Biochemist: Which surface does this nanobody cover on its target, the polymerase nucleotidyl transferase domain-containing protein from Chitinophaga eiseniae?

The target sequence is: MDLETIIQELKIVESNLVSIKPSIECYLFGSILTNPQLANDIDVLILYEDNRLLDIVKHEFNLLSTYYPIHLSCFTFSEQRELNFVKGQKALKIFSL

The starting binder is: QVQLQESGGGLVQPGGSLRLSCIASGRTSSIFMIGWFRQVPGKERTFVSGILWSGGSPYYVNSVKGRFTISRDRAKNTVYLQMNSLKPEDTAVYYCAAFLRNSAPRYWGQGTQVTVSS

Here is the predicted structure of the unmutated complex.
């Protein structure tokens, strides 16, 4: 898969969410970063604060999943502080809202 | 709907080794990540190491890097924590936890005691 195309698609998701201001961060991790040409899925991490808006965020990624093999995982910002997952997985931040 | 059972704890001298096991059962296909945590009495439970359930990307807190190795046996639905070069400060109850993809409740085992004493 082409990493730049995936980043562009995620930026479109960002633009669809900007007016809602859901207080999230979006990251890529896994094989799409380390070996994109052989990757069979796209690992996306959402960090969030407010569970009330998370279903709207998930809906935007579900729409994208009709075209790309998106694997969405969510942690709260508190869980990220406990686990240090972003650093541990060398995740790439794509956007913050 | 996920159950976890730890084993492999015990008493060991400084410099020794132990291998902890975390066997997962139930709806294991929903697991995103397994993490090992440890707790000293009177202190909060702290993260030690994690691994993605899909079989990759182990990572560690700095205090255990180079001494501890986390791994997964796909056939046995088991995650291991190999602990080498053990120090008295590694003494704690060790817990495994399962994290699900969509922020569902985290599942915990009952814990296994590790004691490192000279």
């Amino acid at each position: 898969m082409d990493l730049e195309t995936i980043i562009q698609e995620l930026k479109i998701v960002e633009s669809n969410l900007v007016s809602i201001k859901p207080s999230i961060e979006c990251y890529l991790f896994g094989s799409i970063l380390t070996n994109p040409q052989l990757a069979n899925d796209i690992d996306v991490l959402i960090l969030y604060e407010d569970n009330r808006l998370l279903d709207i965020v998930k809906h935007e990624f579900n729409l994208l999943s009709t075209y790309y093999p998106i694997h969405l995982s969510c942690f709260t910002f508190s869980e990220q502080r406990e686990l240090n997952f972003v650093k541990g997985q060398k995740a790439l931040k794509i956007f913050s809202l | 709907q996920v159950q976890l059972q730890e084993s492999g704890g015990g008493l060991v001298q400084p410099g020794g080794s132990l291998r902890l096991s975390c066997i997962a059962s139930g709806r294991t296909s929903s697991i995103f990540m397994i993490g090992w945590f440890r707790q000293v009495p009177g202190k909060e439970r702290t993260f030690v190491s994690g691994i993605l359930w899909s079989g990759g990307s182990p990572y560690y807190v700095n205090s255990v890097k180079g001494r501890f190795t986390i791994s997964r046996d796909r056939a046995k639905n088991t995650v291991y924590l190999q602990m080498n070069s053990l120090k008295p400060e590694d003494t704690a109850v060790y817990y495994c936890a399962a994290f699900l993809r969509n922020s569902a409740p985290r599942y915990w085992g009952q814990g296994t005691q590790v004691t490192v004493s000279s």

Structural biologist: It covers a hydrophobic patch formed by target Phe29, Phe75, Leu83 and Phe85, along with the strand backbone at Cys74 and the acidic helix residues Glu79 and Glu82. All structures and outcomes here are computed predictions, not measurements. Each candidate is compared with the template, the best design so far.

Biochemist: What does Y59L+S103T do?

Structural biologist: The modelled interface deteriorates sharply. In CDR2, leucine keeps Tyr59's packing against target Phe85 and Gly88 but has no hydroxyl to bond to the Leu83 backbone. In CDR3, threonine loses Ser103's hydrogen bonds to target Tyr48 and Cys74. Either loss could matter.

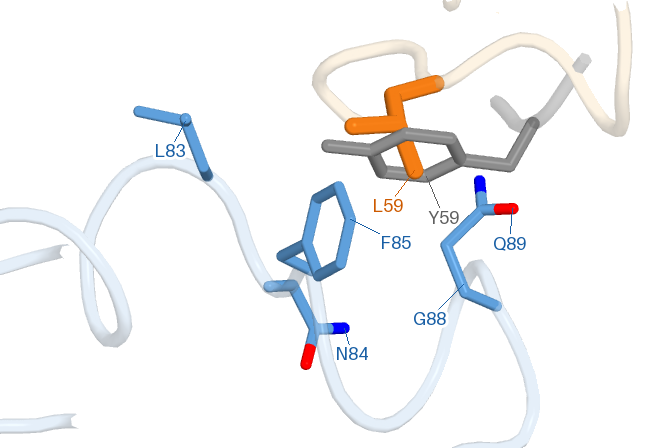
Y59L is shown with the old side chain gray, the new one orange, and target residues including Leu83, Phe85 and Gly88 blue. Only one of the repeated predictions is pictured each time, with dashes for its possible hydrogen bonds; a bond that most other predictions lack is treated as absent in the text.

Biochemist: And F99I+R101D+R106Q, in CDR3?

Structural biologist: The predicted effect is strongly negative, with no reliable placement of the binder. It gives up an aromatic ring against target Phe75 and Leu83, plus Arg106's salt bridges to target Glu79 and Glu82. Shedding positive charge probably suits that acidic helix poorly.

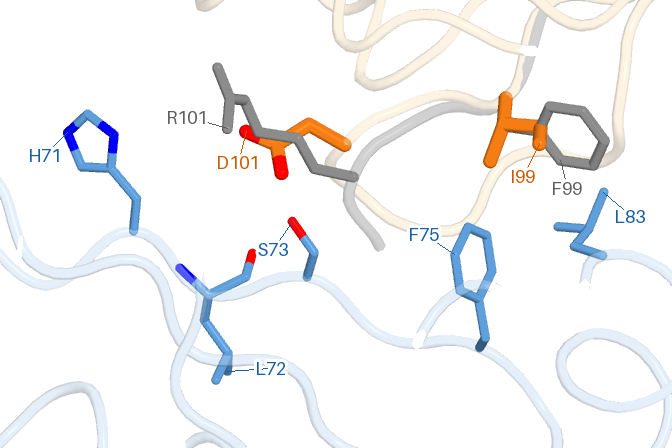
R101D and F99I are overlaid on the template's pose near target Ser73, Phe75 and Leu83.

Biochemist: What about S57H+R106H?

Structural biologist: The interface deteriorates badly, and its geometry becomes uncertain. Binder Ser57 normally hydrogen-bonds to target Gln89. Histidine may be too bulky there and, being mostly neutral, a poor substitute for binder Arg106.

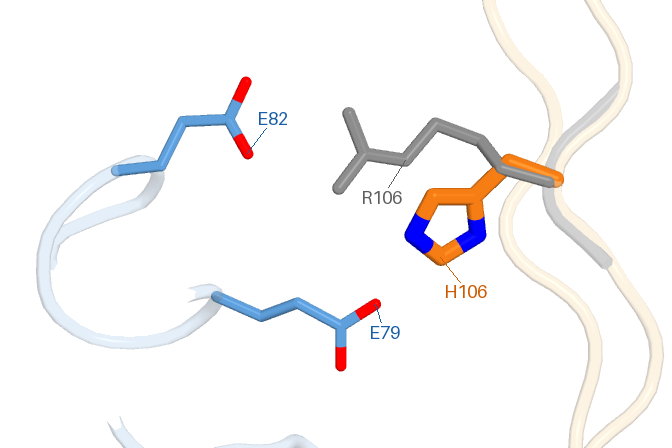
R106H is overlaid on the template's pose beside target Glu79 and Glu82.

Biochemist: How does M33A+N102S fare?

Structural biologist: Its predicted effect is very negative, leaving no dependable pose. Both side chains shrink, possibly sacrificing Met33's packing against target Leu83 and Phe85, and Asn102's against target Lys58.

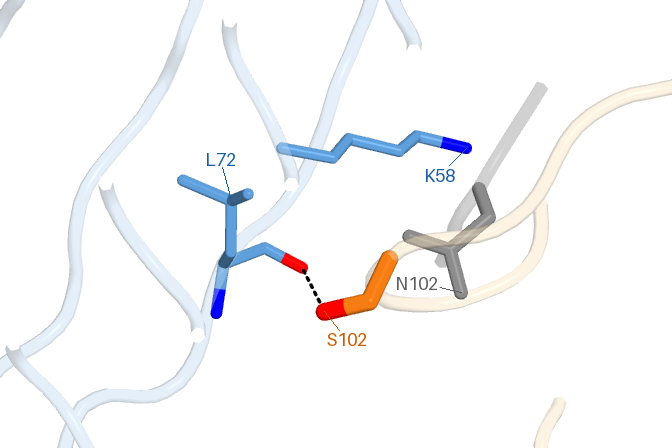
N102S appears with target Lys58 and Leu72.

Biochemist: And Y59D+S103A?

Structural biologist: The modelled interface deteriorates greatly, without a clear docking arrangement. Both hydrogen-bonding hydroxyls disappear, and aspartate would put a charge beside the target's hydrophobic Phe85.

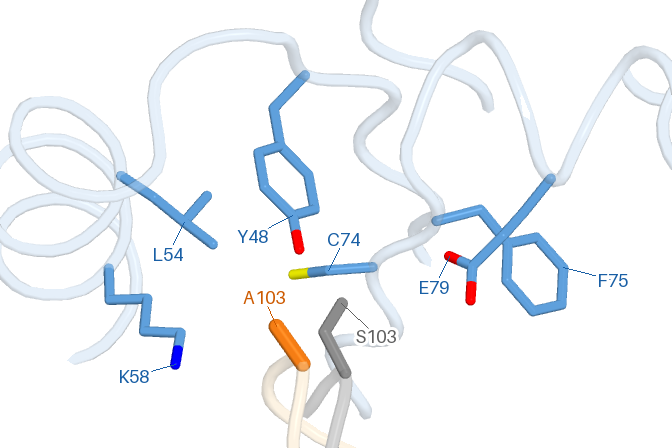
S103A appears with target Tyr48, Cys74 and Phe75.

Biochemist: What happens with F32S+S103V?

Structural biologist: The effect is strongly negative, and the model cannot place the binder confidently. Phe32 in CDR1 nestles against target Phe29, Ser73, Phe75 and Phe85, a space serine probably cannot fill. Valine cannot supply binder Ser103's hydrogen bonds.

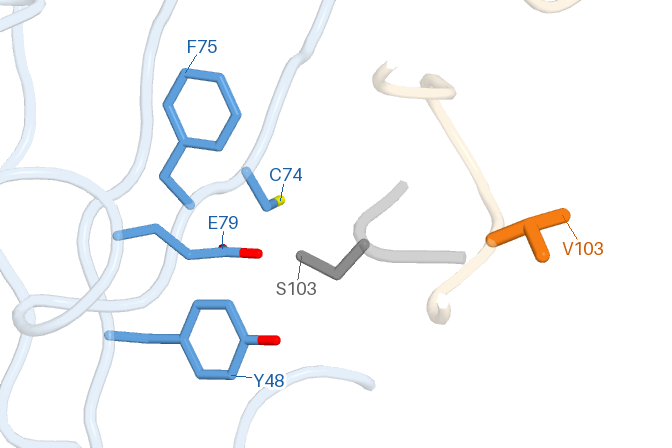
S103V is overlaid on the template's pose near target Tyr48 and Cys74.

Biochemist: And A104S+P105E?

Structural biologist: A large deterioration is predicted, with no trustworthy pose. Neither original CDR3 residue steadily touches the target, so contacts don't explain it.

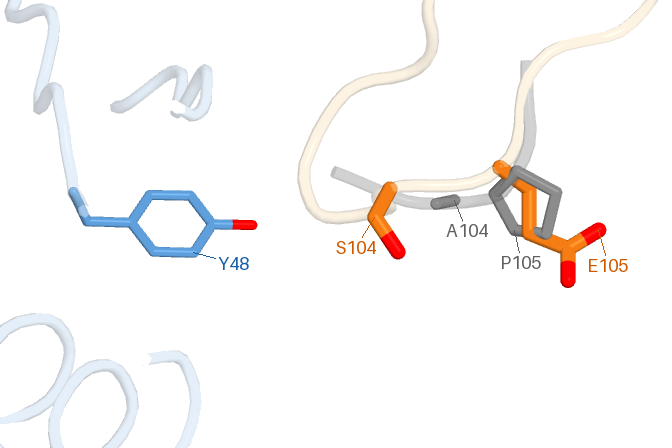
A104S+P105E is overlaid on the template's pose near target Tyr48.

Biochemist: What does F32I+F99L give?

Structural biologist: A strongly negative prediction, with the pose unresolved. Both original rings lie against target Phe75, and smaller aliphatic groups may fit poorly despite being hydrophobic.

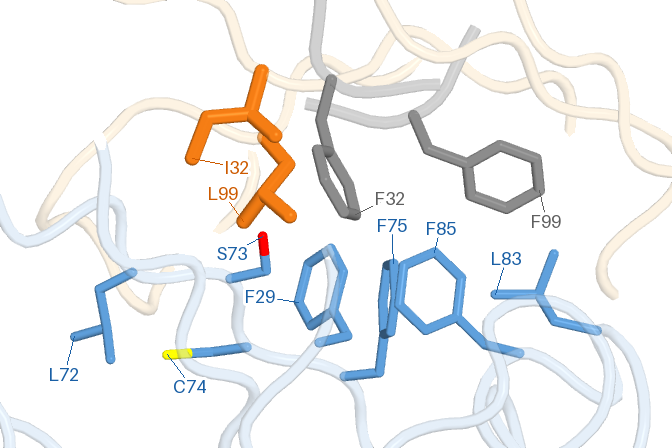
F32I+F99L appears with target Phe29, Phe75, Leu83 and Phe85.

Biochemist: And F32Y+S57E+F99W?

Structural biologist: The modelled interface deteriorates severely, and no convincing complex emerges. Larger aromatics might crowd target Phe75, or glutamate might disturb the bonding to target Gln89.

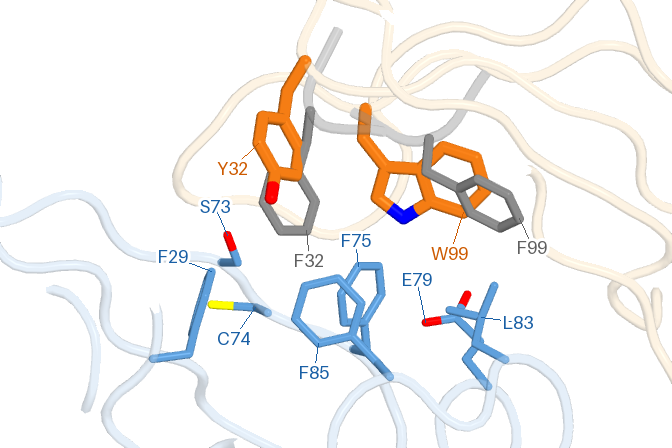
F32Y and F99W appear with target Phe29, Phe75 and Leu83.

Biochemist: What about F32Q+F99Y?

Structural biologist: The modelled interface improves, and this becomes the template. Binder Gln32 trades broad aromatic packing for a hydrogen bond to the target's Cys74 backbone, still touching Phe75. Binder Tyr99 rests against target Glu79 and Leu83 and hydrogen-bonds to Glu82, so it seems suited to this boundary between hydrophobic and acidic surfaces. Neither mutation can be credited alone.

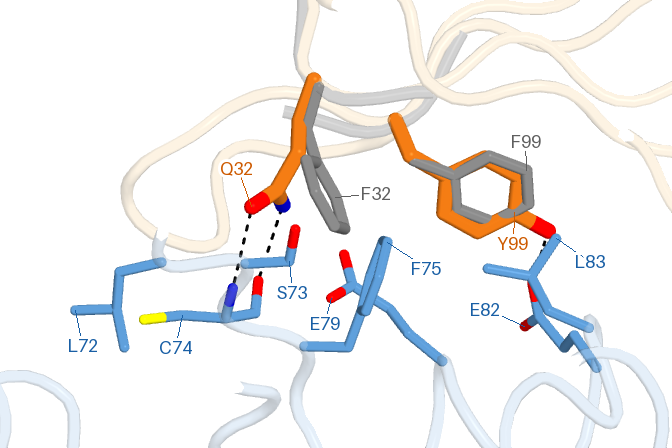
F32Q+F99Y appears near target Cys74, Phe75 and Glu82, with the old binder overlaid on the new pose.

Biochemist: And S103K+P105E?

Structural biologist: The predicted effect is positive, and both mutations are carried forward. Binder Ser103 makes only glancing contacts in the template, and the new lysine and glutamate merely brush target Glu79. The contacts don't account for the gain.

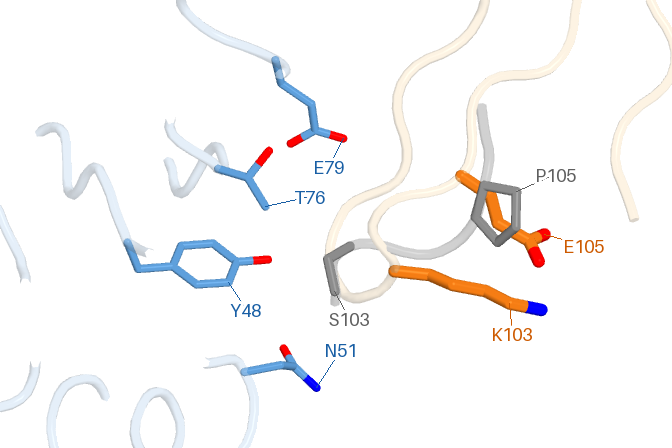
S103K+P105E appears with target Tyr48, Thr76 and Glu79.

Biochemist: How does Q32F+N102T do?

Structural biologist: The interface deteriorates sharply in the model. Binder Phe32 regains its aromatic neighbours, but the hydrogen bonds from Gln32 to target Cys74 and from Asn102 to target Lys58 vanish. So does one from binder Arg106 to target Ser78. The packing apparently fails to compensate.

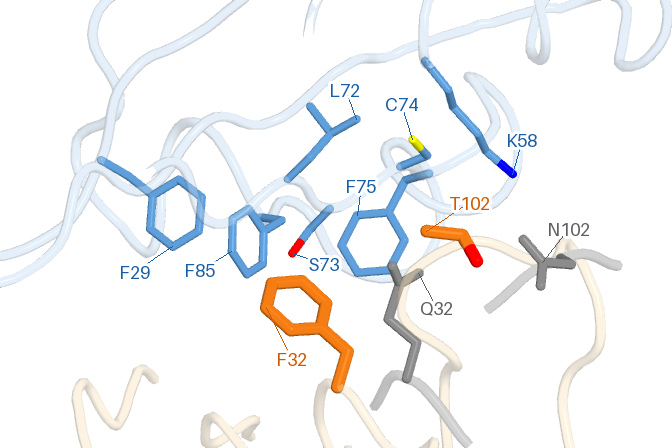
Q32F+N102T appears with target Phe29, Lys58, Cys74 and Phe75.

Biochemist: And Q32F+M33V?

Structural biologist: The prediction is essentially unchanged, so the template stays. Binder Val33 reaches target Phe75, Leu83 and Phe85, as methionine does. Phe32's wider packing may offset the lost hydrogen bonds to target Cys74 and Lys58.

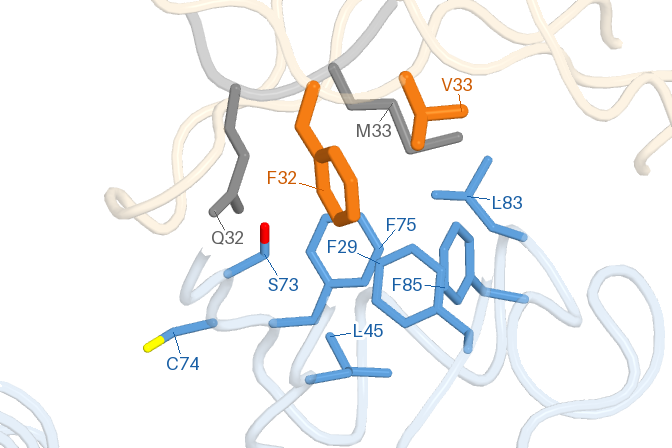
Q32F+M33V appears with target Phe75, Leu83 and Phe85.

Biochemist: What about Q32F+L52I+S54D?

Structural biologist: The predicted effect is negative. In CDR2, Ile52 keeps leucine's contacts with target Phe29 and Phe85 and adds Gln89, while Asp54 loses serine's faint touch on target His71. Hydrogen bonds to target Cys74, Lys58 and Ser78 disappear, perhaps outweighing the added packing.

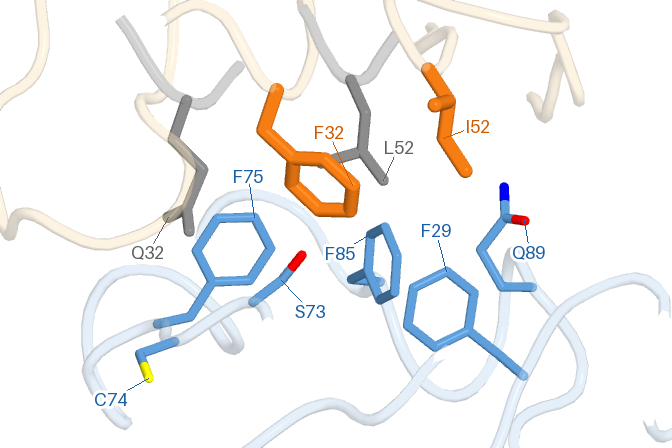
Q32F and L52I appear with target Phe29, Phe85 and Gln89.

Biochemist: And Y59W+N102Y+A104H?

Structural biologist: The modelled interface deteriorates. Binder Trp59 preserves tyrosine's contacts, and His104 settles against target Thr76. However, Tyr102 loses the bond to target Lys58, binder Met33 leaves target Phe85, and binder Arg106 releases target Ser78. Any of these could be responsible.

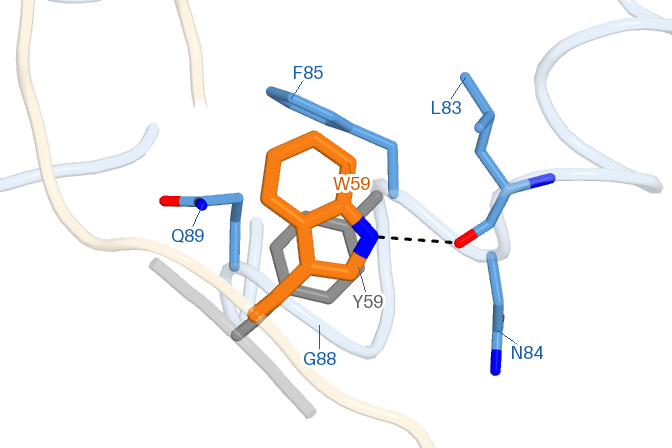
Y59W appears with target Leu83, Phe85 and Gly88.

Biochemist: What does L52G+S57I do?

Structural biologist: Its predicted effect is strongly negative. Binder Ile57 retains the backbone hydrogen bond to target Gln89, but glycine removes Leu52's packing against target Phe29 and Phe85. Uncovering those rings seems the likelier cause.

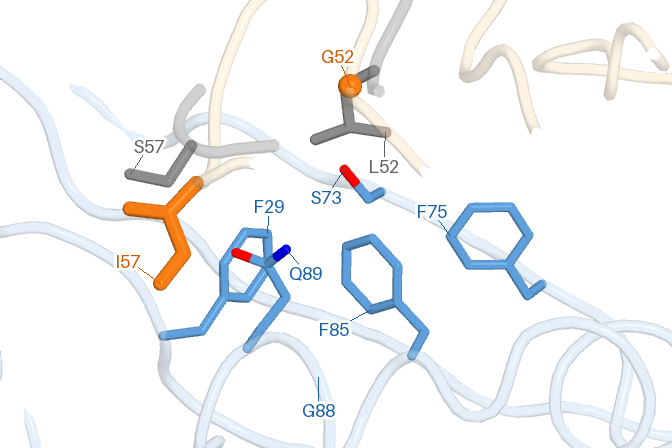
L52G+S57I appears with target Phe29, Phe85 and Gln89.

Biochemist: And Q32F+L52I?

Structural biologist: The modelled interface deteriorates greatly. Both new side chains meet target Phe29 and Phe85, but the hydrogen bonds to Cys74, Lys58 and Ser78 are again lost. Contacts don't explain why the version with S54D suffers less.

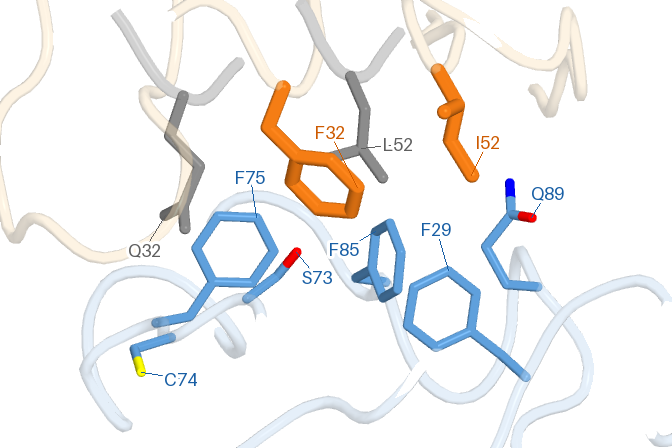
Q32F+L52I appears with target Phe29, Cys74 and Phe85.

Biochemist: What about Q32F+M33V+L52I?

Structural biologist: The modelled interface improves, making this the template. The three side chains together cover target Phe29, Phe75, Leu83 and Phe85, and binder Ser57 regains a hydrogen bond to target Gln89. Without M33V the combination is far worse, and without L52I it is neutral, so the smaller valine may let its neighbours fit together. Binder Arg106 also keeps its bond to target Ser78.

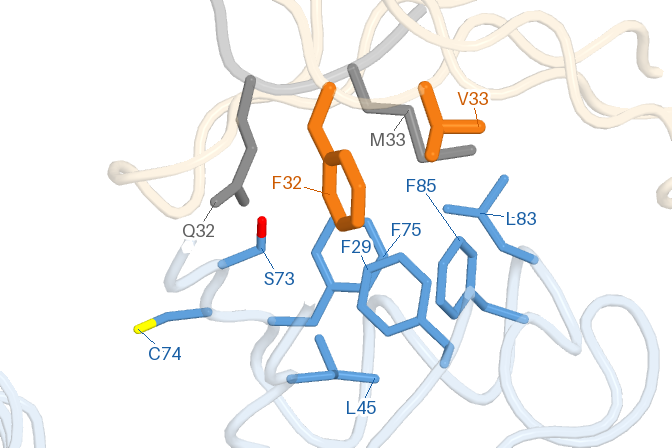
Q32F and M33V appear with target Phe29, Phe75, Leu83 and Phe85.

Biochemist: And Y59P+L100D?

Structural biologist: The predicted effect is very negative, with no reliable binding orientation. Proline removes Tyr59's ring and its hydroxyl for bonding to target Leu83. Aspartate adds charge where binder Leu100 grazes target Cys74 and Phe75, probably an unfavorable setting.

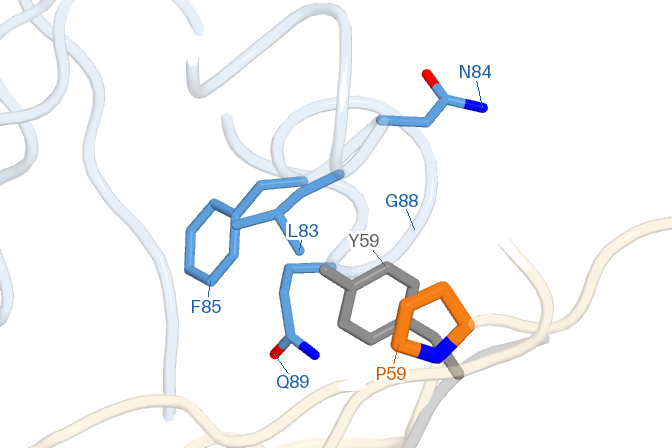
Y59P is overlaid on the template's pose near target Leu83, Phe85 and Gly88.

Biochemist: Which design is best overall?

Structural biologist: The one carrying M33V+L52I+F99Y+S103K+P105E relative to the start, with Phe32 restored. Its modelled interface is confidently placed and far better than the original.

Its sequence is: QVQLQESGGGLVQPGGSLRLSCIASGRTSSIFVIGWFRQVPGKERTFVSGIIWSGGSPYYVNSVKGRFTISRDRAKNTVYLQMNSLKPEDTAVYYCAAYLRNKAERYWGQGTQVTVSS

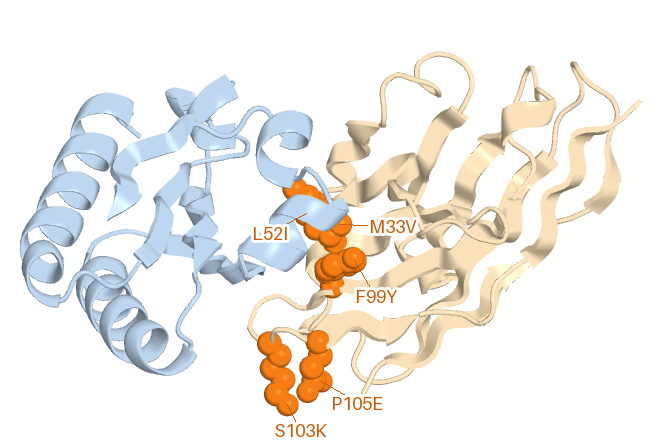
The whole complex shows the target pale blue, the binder pale orange, and side chains differing from the start as orange spheres.

Biochemist: So what does this target want from a binder?

Structural biologist: The predictions favor a fitted hydrophobic cluster of binder Phe32, Val33 and Ile52 over the target's aromatic patch, with framework Phe37 and Phe47 against target Leu83. That cluster works as a set, and glutamine at 32 is an alternative alongside Met33 and Leu52.

Around it, they favor polar partners: binder Ser57 for target Gln89, Tyr59 for the target's Leu83 backbone, Tyr99 for target Glu82, and a positive Arg106 for target Glu82 and Ser78. Binder Arg101 pairs backbone to backbone with target Cys74.

They disfavor cutting binder positions 32, 33 or 52 down to tiny side chains, losing the rings at 59 or 99, and neutralizing Arg106, although those warnings all come from combined mutations. Extra packing appears to pay only when enough of the surrounding hydrogen bonds survive.